# Side-chain changes in a minibinder against a Caulobacter recombinase family protein

The target was a recombinase family protein from an unclassified Caulobacter.

Target sequence: MARIIGYDRGLTGGDVPALTALGCEESFIDARPGTSVMLPSLEAAVERLSPGDVLAVLRLGAMGHDLRDLAPRLLALHRRGLHLVSRDDGVDTRADGGRFFEFVQMLARLQDEAAAERRKRAEPGATTRAADISDDDWDEIEPQLAAGEISVAQAAEILDVSRAAVLRRMKA

Starting binder sequence: SIEAYMDKVVDKAKEFVSKAKNKEERYELLEKFIDEVLESEEFFEFLEELKNSGSSLHREIYNFLVN

Here is the predicted structure of the unmutated complex.
Amino acid sequence: MARIIGYDRGLTGGDVPALTALGCEESFIDARPGTSVMLPSLEAAVERLSPGDVLAVLRLGAMGHDLRDLAPRLLALHRRGLHLVSRDDGVDTRADGGRFFEFVQMLARLQDEAAAERRKRAEPGATTRAADISDDDWDEIEPQLAAGEISVAQAAEILDVSRAAVLRRMKA
Amino acid sequence: SIEAYMDKVVDKAKEFVSKAKNKEERYELLEKFIDEVLESEEFFEFLEELKNSGSSLHREIYNFLVN
């Protein structure tokens, strides 16, 4: 019988009741900021799965910071014969004939070639720095900070930023 | 639509590479197909549709393809 394992990510934990409602027998949670590239609980969840089993998430963004992080993870699932369910994105690879993974593969190929063309024409240029604290992360932590449930130092540690960055965000 | 375009591209890619006689030719045909897609007016229209969609997933796809 195929296993369904849930995964979620958030600074205050995951929505385990929602994952249970999807039929997940076990759920793995990373309490990490949205900008983190390290998702050890996701890796552990995927290691629990065998070909034919299902990884279930509430949204694709739980599995990666952006599509550049996400696409390799999705293709790795596919290479191992794993299925993916993403509730909010309407994805269920058990029911789509593998079409979702074909889309991801095609997007990756298009991206590779488009990026190569951009490099040919692009001047060496500055890249924009990621914001120190995303709006989503701030919305998740700010109520606890305002209520005095955590300190500025604790917020900085949870968000993986300097205390100065937290203080600056509080004054905005 | 976004899904209809991606369905069409995936199906056309499969058809285009079905003519290949070995893995090496298959990669060559696929590379040529991708180049043709990126030069097409339809792909440009697809990028504009993604940009203006209002869906966070569509914005992520747009950013993935242009950045």

All structures and binding outcomes were predicted by computer, not measured in the lab.

## Step 1: L30I

L30I was likely a large setback from the starting design, the first lead. Leu30, in the binder's helix 2, had rested against target Arg109, and with isoleucine the binder could not be placed confidently. Isoleucine is the same size but branches nearer the backbone, so shape may have mattered.

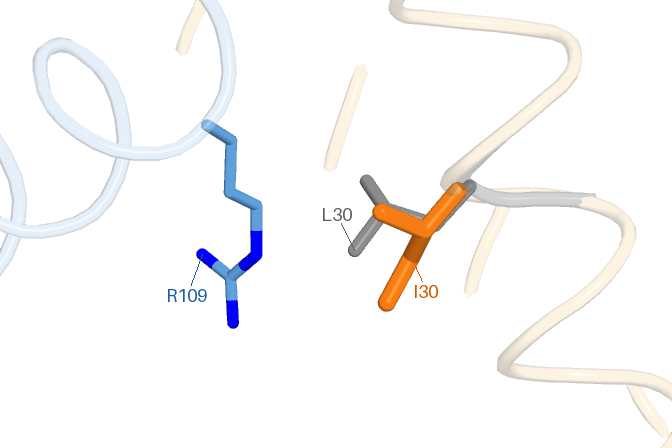
L30I beside target Arg109, with the old side chain gray, the new one orange and target residues blue. In every panel, a dashed line is a polar contact in that particular model; the discussion ignores those that don't recur across predictions.

## Step 2: V10S, L30K and I61V

The predicted outcome of V10S, L30K and I61V was a large loss of binding. In the current lead, binder Val10 touched target Glu102, Phe103 and Met106, binder Leu30 met target Arg109, and binder Ile61 met target Leu107. The variant gave no reliable complex. Each change reduced hydrophobic character, a plausible cause, but none could be blamed alone.

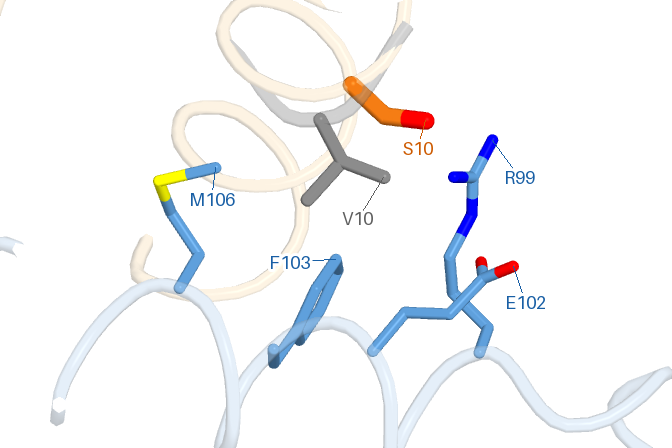
V10S with target Arg99, Glu102, Phe103 and Met106.

## Step 3: F64Q

In the prediction, the F64Q variant looked like a far worse binder than the current lead. Phe64, in the binder's helix 4, had nestled among target Leu67, Arg68, Leu107, Ala108 and Gln111. Glutamine left the binder's position uncertain, perhaps because a flexible amide could not replace a broad ring in this partly hydrophobic pocket.

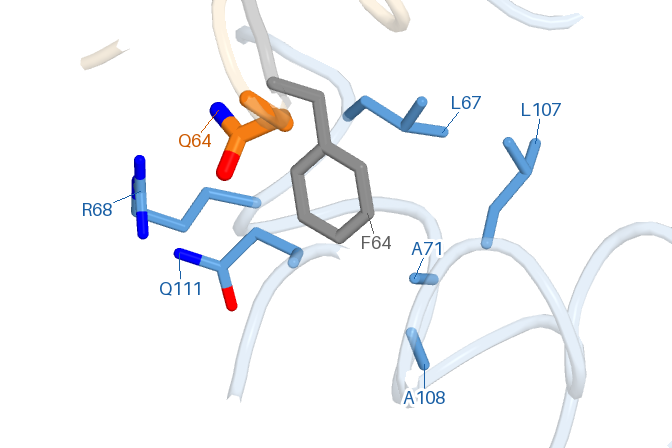
F64Q with target Leu67, Arg68, Ala71, Leu107, Ala108 and Gln111.

## Step 4: M6A

Relative to the current lead, M6A greatly weakened the modelled association. Met6, in the binder's helix 1, had lain across target Phe103, Met106 and Leu107. Alanine was probably too short to cover this nonpolar patch, and no dependable arrangement emerged.

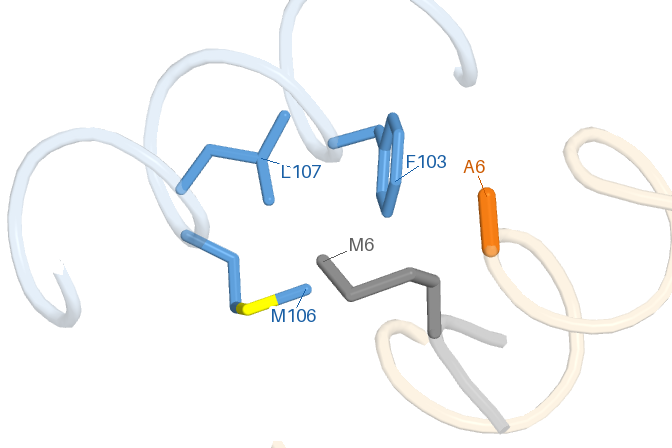
M6A with target Phe103, Met106 and Leu107.

## Step 5: M6Y

Consider M6Y, which sharply worsened predicted binding. Tyrosine offered more bulk to target Phe103, Met106 and Leu107, yet the complex was again uncertain. Together with the alanine result, this suggested that the patch suited the reach and flexibility of the binder's methionine.

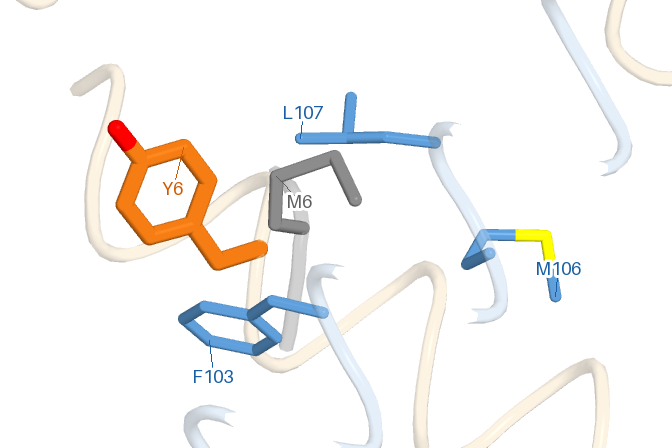
M6Y with target Phe103, Met106 and Leu107.

## Step 6: K14E

K14E was likely a major setback. Lys14, in the binder's helix 1, had formed a salt bridge with target Glu102 while lying near the like charge of target Arg99. The variant had no trustworthy placement, so losing the bridge may have outweighed any relief of repulsion.

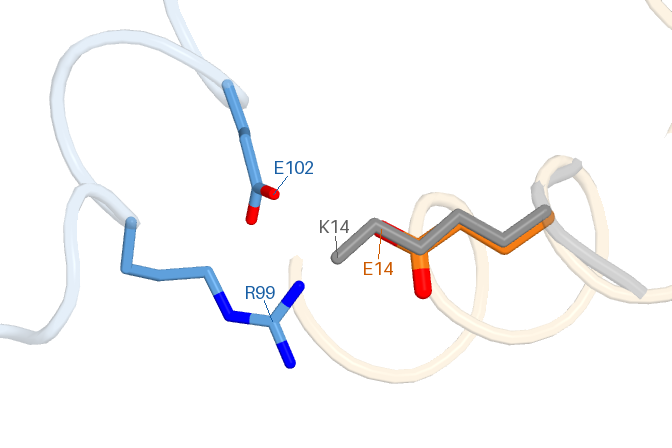
K14E with target Arg99 and Glu102.

## Step 7: E3V

The computed outcome of E3V was a large loss of binding. Glu3, in the binder's helix 1, had only grazed target Phe103, so the contacts did not explain why the variant lacked a confident fit. Glutamate generally suits the start of a helix better than valine does, which may have mattered.

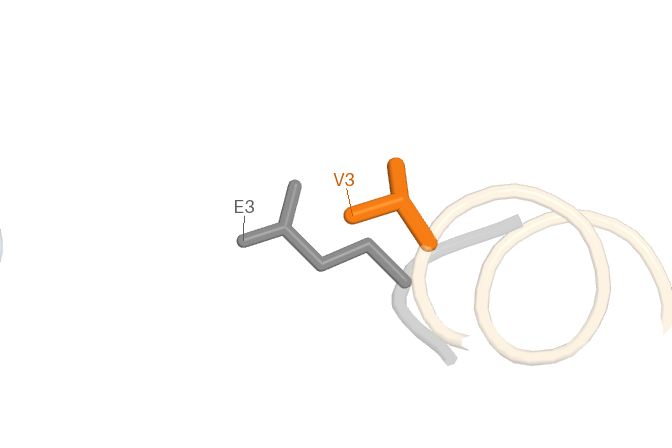
E3V, with no target residue near enough to be drawn.

## Step 8: F64Y

As modelled, the F64Y variant looked like a better binder than the current lead, and it was carried forward. Binder Tyr64 touched the same target residues as phenylalanine had: Leu67, Arg68, Leu107, Ala108 and Gln111. Its hydroxyl may have suited the pocket's polar side, but no new hydrogen bond appeared to explain the gain.

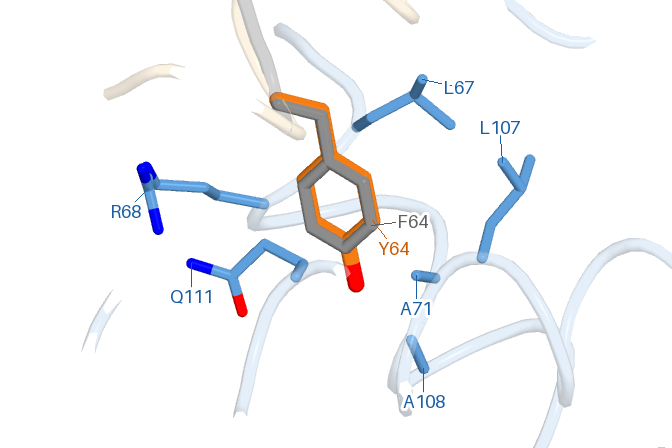
F64Y with target Leu67, Arg68, Ala71, Leu107, Ala108 and Gln111.

## Step 9: K14M

Relative to the current lead, K14M greatly weakened the predicted association. Methionine kept a long side chain but could not form binder Lys14's salt bridge to target Glu102, and the binder's placement became unreliable. Since neutral and acidic replacements both fared badly, the positive charge probably mattered.

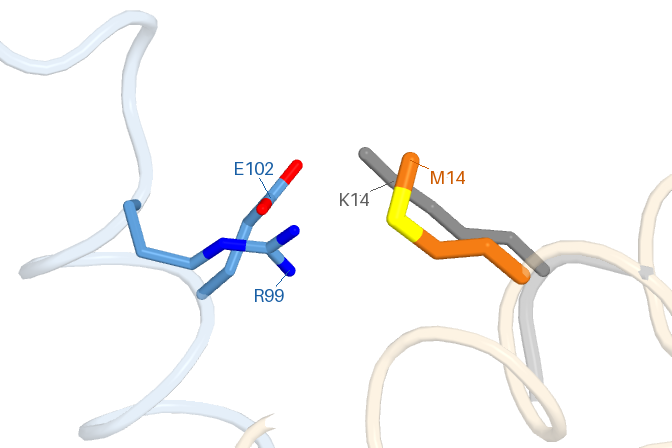
K14M with target Arg99 and Glu102.

## Step 10: E60M

Consider E60M, which improved predicted binding and joined F64Y in the current lead. Glu60, in the binder's helix 4, had touched target Asp66 and hydrogen-bonded to the backbone of target Leu67. Methionine instead lay against target His65, while binder Leu57 gained contact with target Leu60. Removing an acid from beside another acid, and adding nonpolar surface, may have more than repaid the lost hydrogen bond.

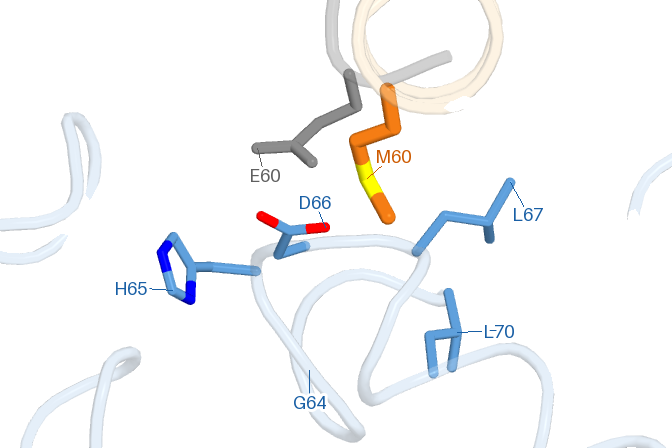
E60M with target Gly64, His65, Asp66, Leu67 and Leu70.

## Step 11: L57N

L57N was likely a severe setback. Leu57, in the binder's helix 4, had leaned on target Leu60 and Asp89. Asparagine exchanged that packing for a hydrogen bond to Asp89, and binder Leu30 lost touch with target Arg109. The polar bond apparently could not make up for the lost hydrophobic contact.

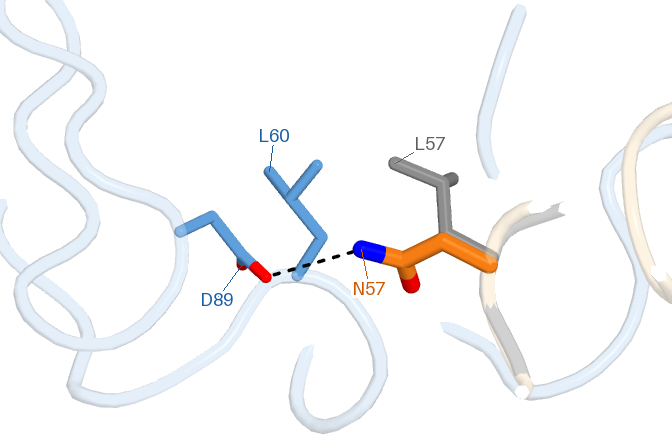
L57N with target Leu60 and Asp89.

## Step 12: V10L, A13V and V66E

The predicted outcome of V10L, A13V and V66E was a steep loss of binding. In the current lead, binder Val10 sat against target Arg99, Glu102 and Phe103. Binder Ala13 (helix 1) and Val66 (helix 4) only brushed target Met106 and Arg118, respectively. The variant yielded no convincing complex. Larger side chains may have crowded helix 1, but no change was tested alone.

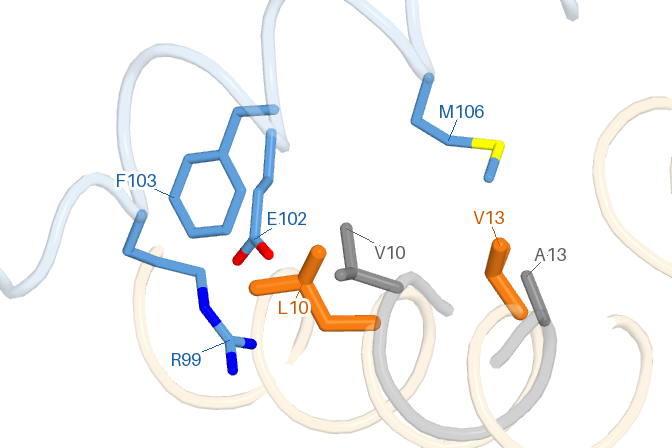
V10L and A13V with target Arg99, Glu102, Phe103 and Met106.

## Step 13: L65Q

The modelled L65Q variant looked like a much worse binder than the current lead. Leu65, in the binder's helix 4, had contacted target Leu107, Leu110 and Gln111, with a backbone hydrogen bond to target Arg118. Glutamine left the binding arrangement in doubt, probably because its amide was a poor partner for the target's leucines.

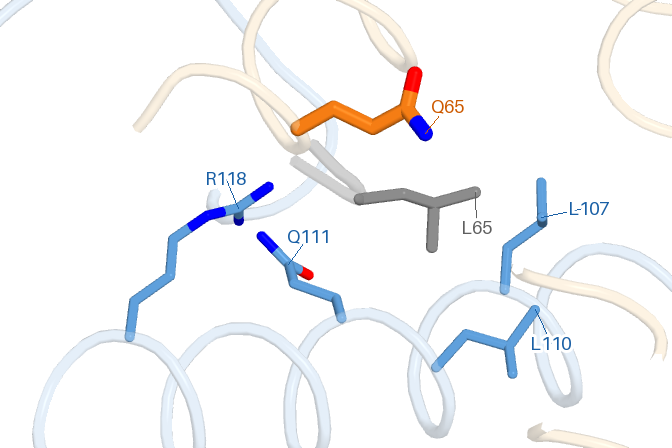
L65Q with target Leu107, Leu110, Gln111 and Arg118.

## Step 14: Y64V

Relative to the current lead, Y64V severely weakened the computed association. Binder Tyr64 had reached target Leu67, Arg68, Leu107, Ala108 and Gln111, whereas the valine variant could not be positioned reliably. Alongside F64Q, this suggested that the pocket needed a large ring and that hydrophobicity alone was insufficient.

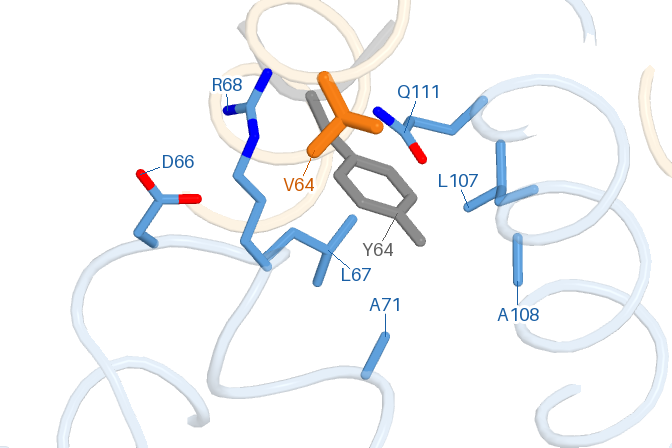
Y64V with target Asp66, Leu67, Arg68, Ala71, Leu107, Ala108 and Gln111.

## Step 15: K23E, Y27E and S56E

Consider K23E, Y27E and S56E, which together improved predicted binding and entered the current lead. None of the replaced residues had touched the target consistently. In the binder's helix 2, Glu23 now met target Leu167, while Glu27 formed a salt bridge with target Arg109 and lay against target Arg163 and Leu167. In helix 4, binder Glu56 formed a salt bridge with target Arg59. Binder Asp35 also gained contact with target Glu113. The added acids plausibly complemented this arginine-rich surface, although the credit belonged to the set.

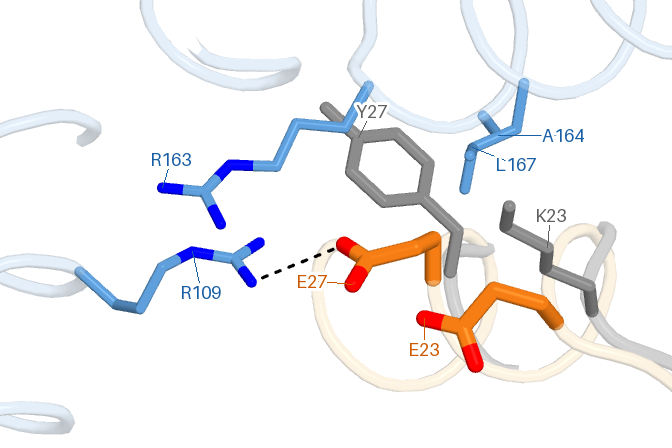
Y27E and K23E with target Arg109, Arg163, Ala164 and Leu167.

## Step 16: D11K

D11K was likely a wash, and it was not kept. Asp11, in the binder's helix 1, had formed a salt bridge with target Arg99, whereas lysine found no lasting partner. Binder Val10 lost contact with target Phe103, and binder Leu65 lost its backbone hydrogen bond to target Arg118. However, binder Lys14 no longer lay near the like charge of target Arg99, which may have offset these losses.

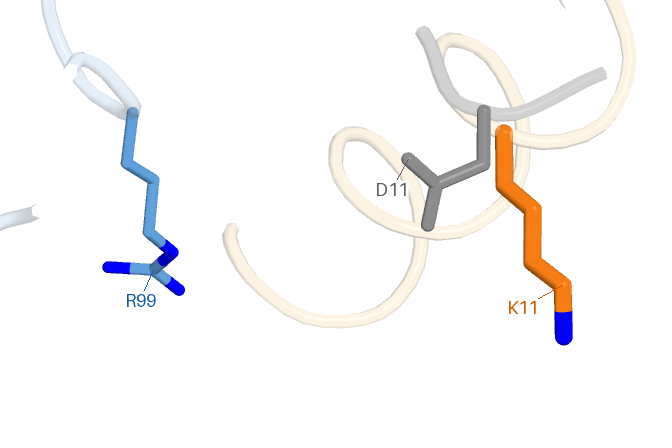
D11K with target Arg99.

## Step 17: E56R

The predicted outcome of E56R was no real change in binding, so the current lead stood. Binder Glu56's salt bridge to target Arg59 disappeared, and arginine made no consistent contact in its place. The bridge therefore seemed dispensable, hinting that the gain in step 15 owed more to the helix 2 changes.

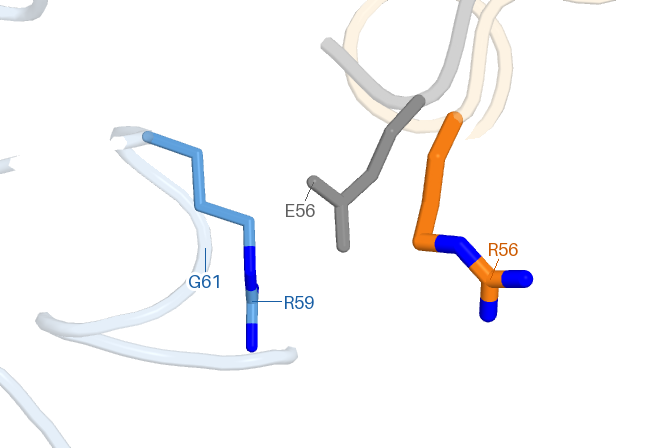
E56R with target Arg59 and Gly61.

## The design with K23E, Y27E, S56E, E60M and F64Y

The best design carried these five changes. It was predicted to bind far better than the start, with a confidently modelled interface.

Final binder sequence: SIEAYMDKVVDKAKEFVSKAKNEEEREELLEKFIDEVLESEEFFEFLEELKNSGSELHRMIYNYLVN

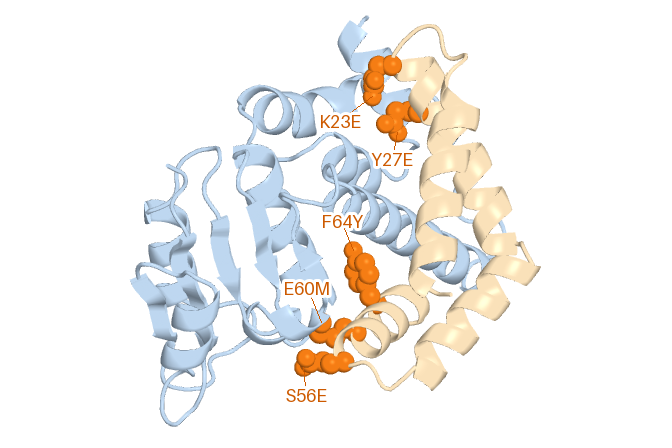
The whole final complex, with the target pale blue, the binder pale orange and side chains that differ from the start as orange spheres.

## What this target wants from a binder

The predictions favored nonpolar side chains over target Phe103, Met106, Leu107 and Leu110. Binder Met6, Val9, Val10, Ile34, Val37, Leu38, Ile61 and Leu65 covered this surface. At binder position 64 the predictions favored an aromatic ring, with tyrosine ahead of phenylalanine. They also preferred methionine at binder positions 6 and 60, and leucine at 30, 57 and 65.

Around that core, the predictions favored a positive charge at binder position 14, facing target Glu102. Glutamates at binder positions 23 and 27, near target Arg109, Arg163 and Leu167, were favored as part of a combined change. Not every salt bridge seemed to matter, since binder positions 11 and 56 tolerated charge reversal.

The predictions argued against shrinking the binder's hydrophobic anchors or swapping them for polar amides, placing tyrosine at position 6, and removing the positive charge at 14. Even the conservative L30I and the peripheral E3V were strongly disfavored, so neither chemical similarity nor slight contact made a change safe.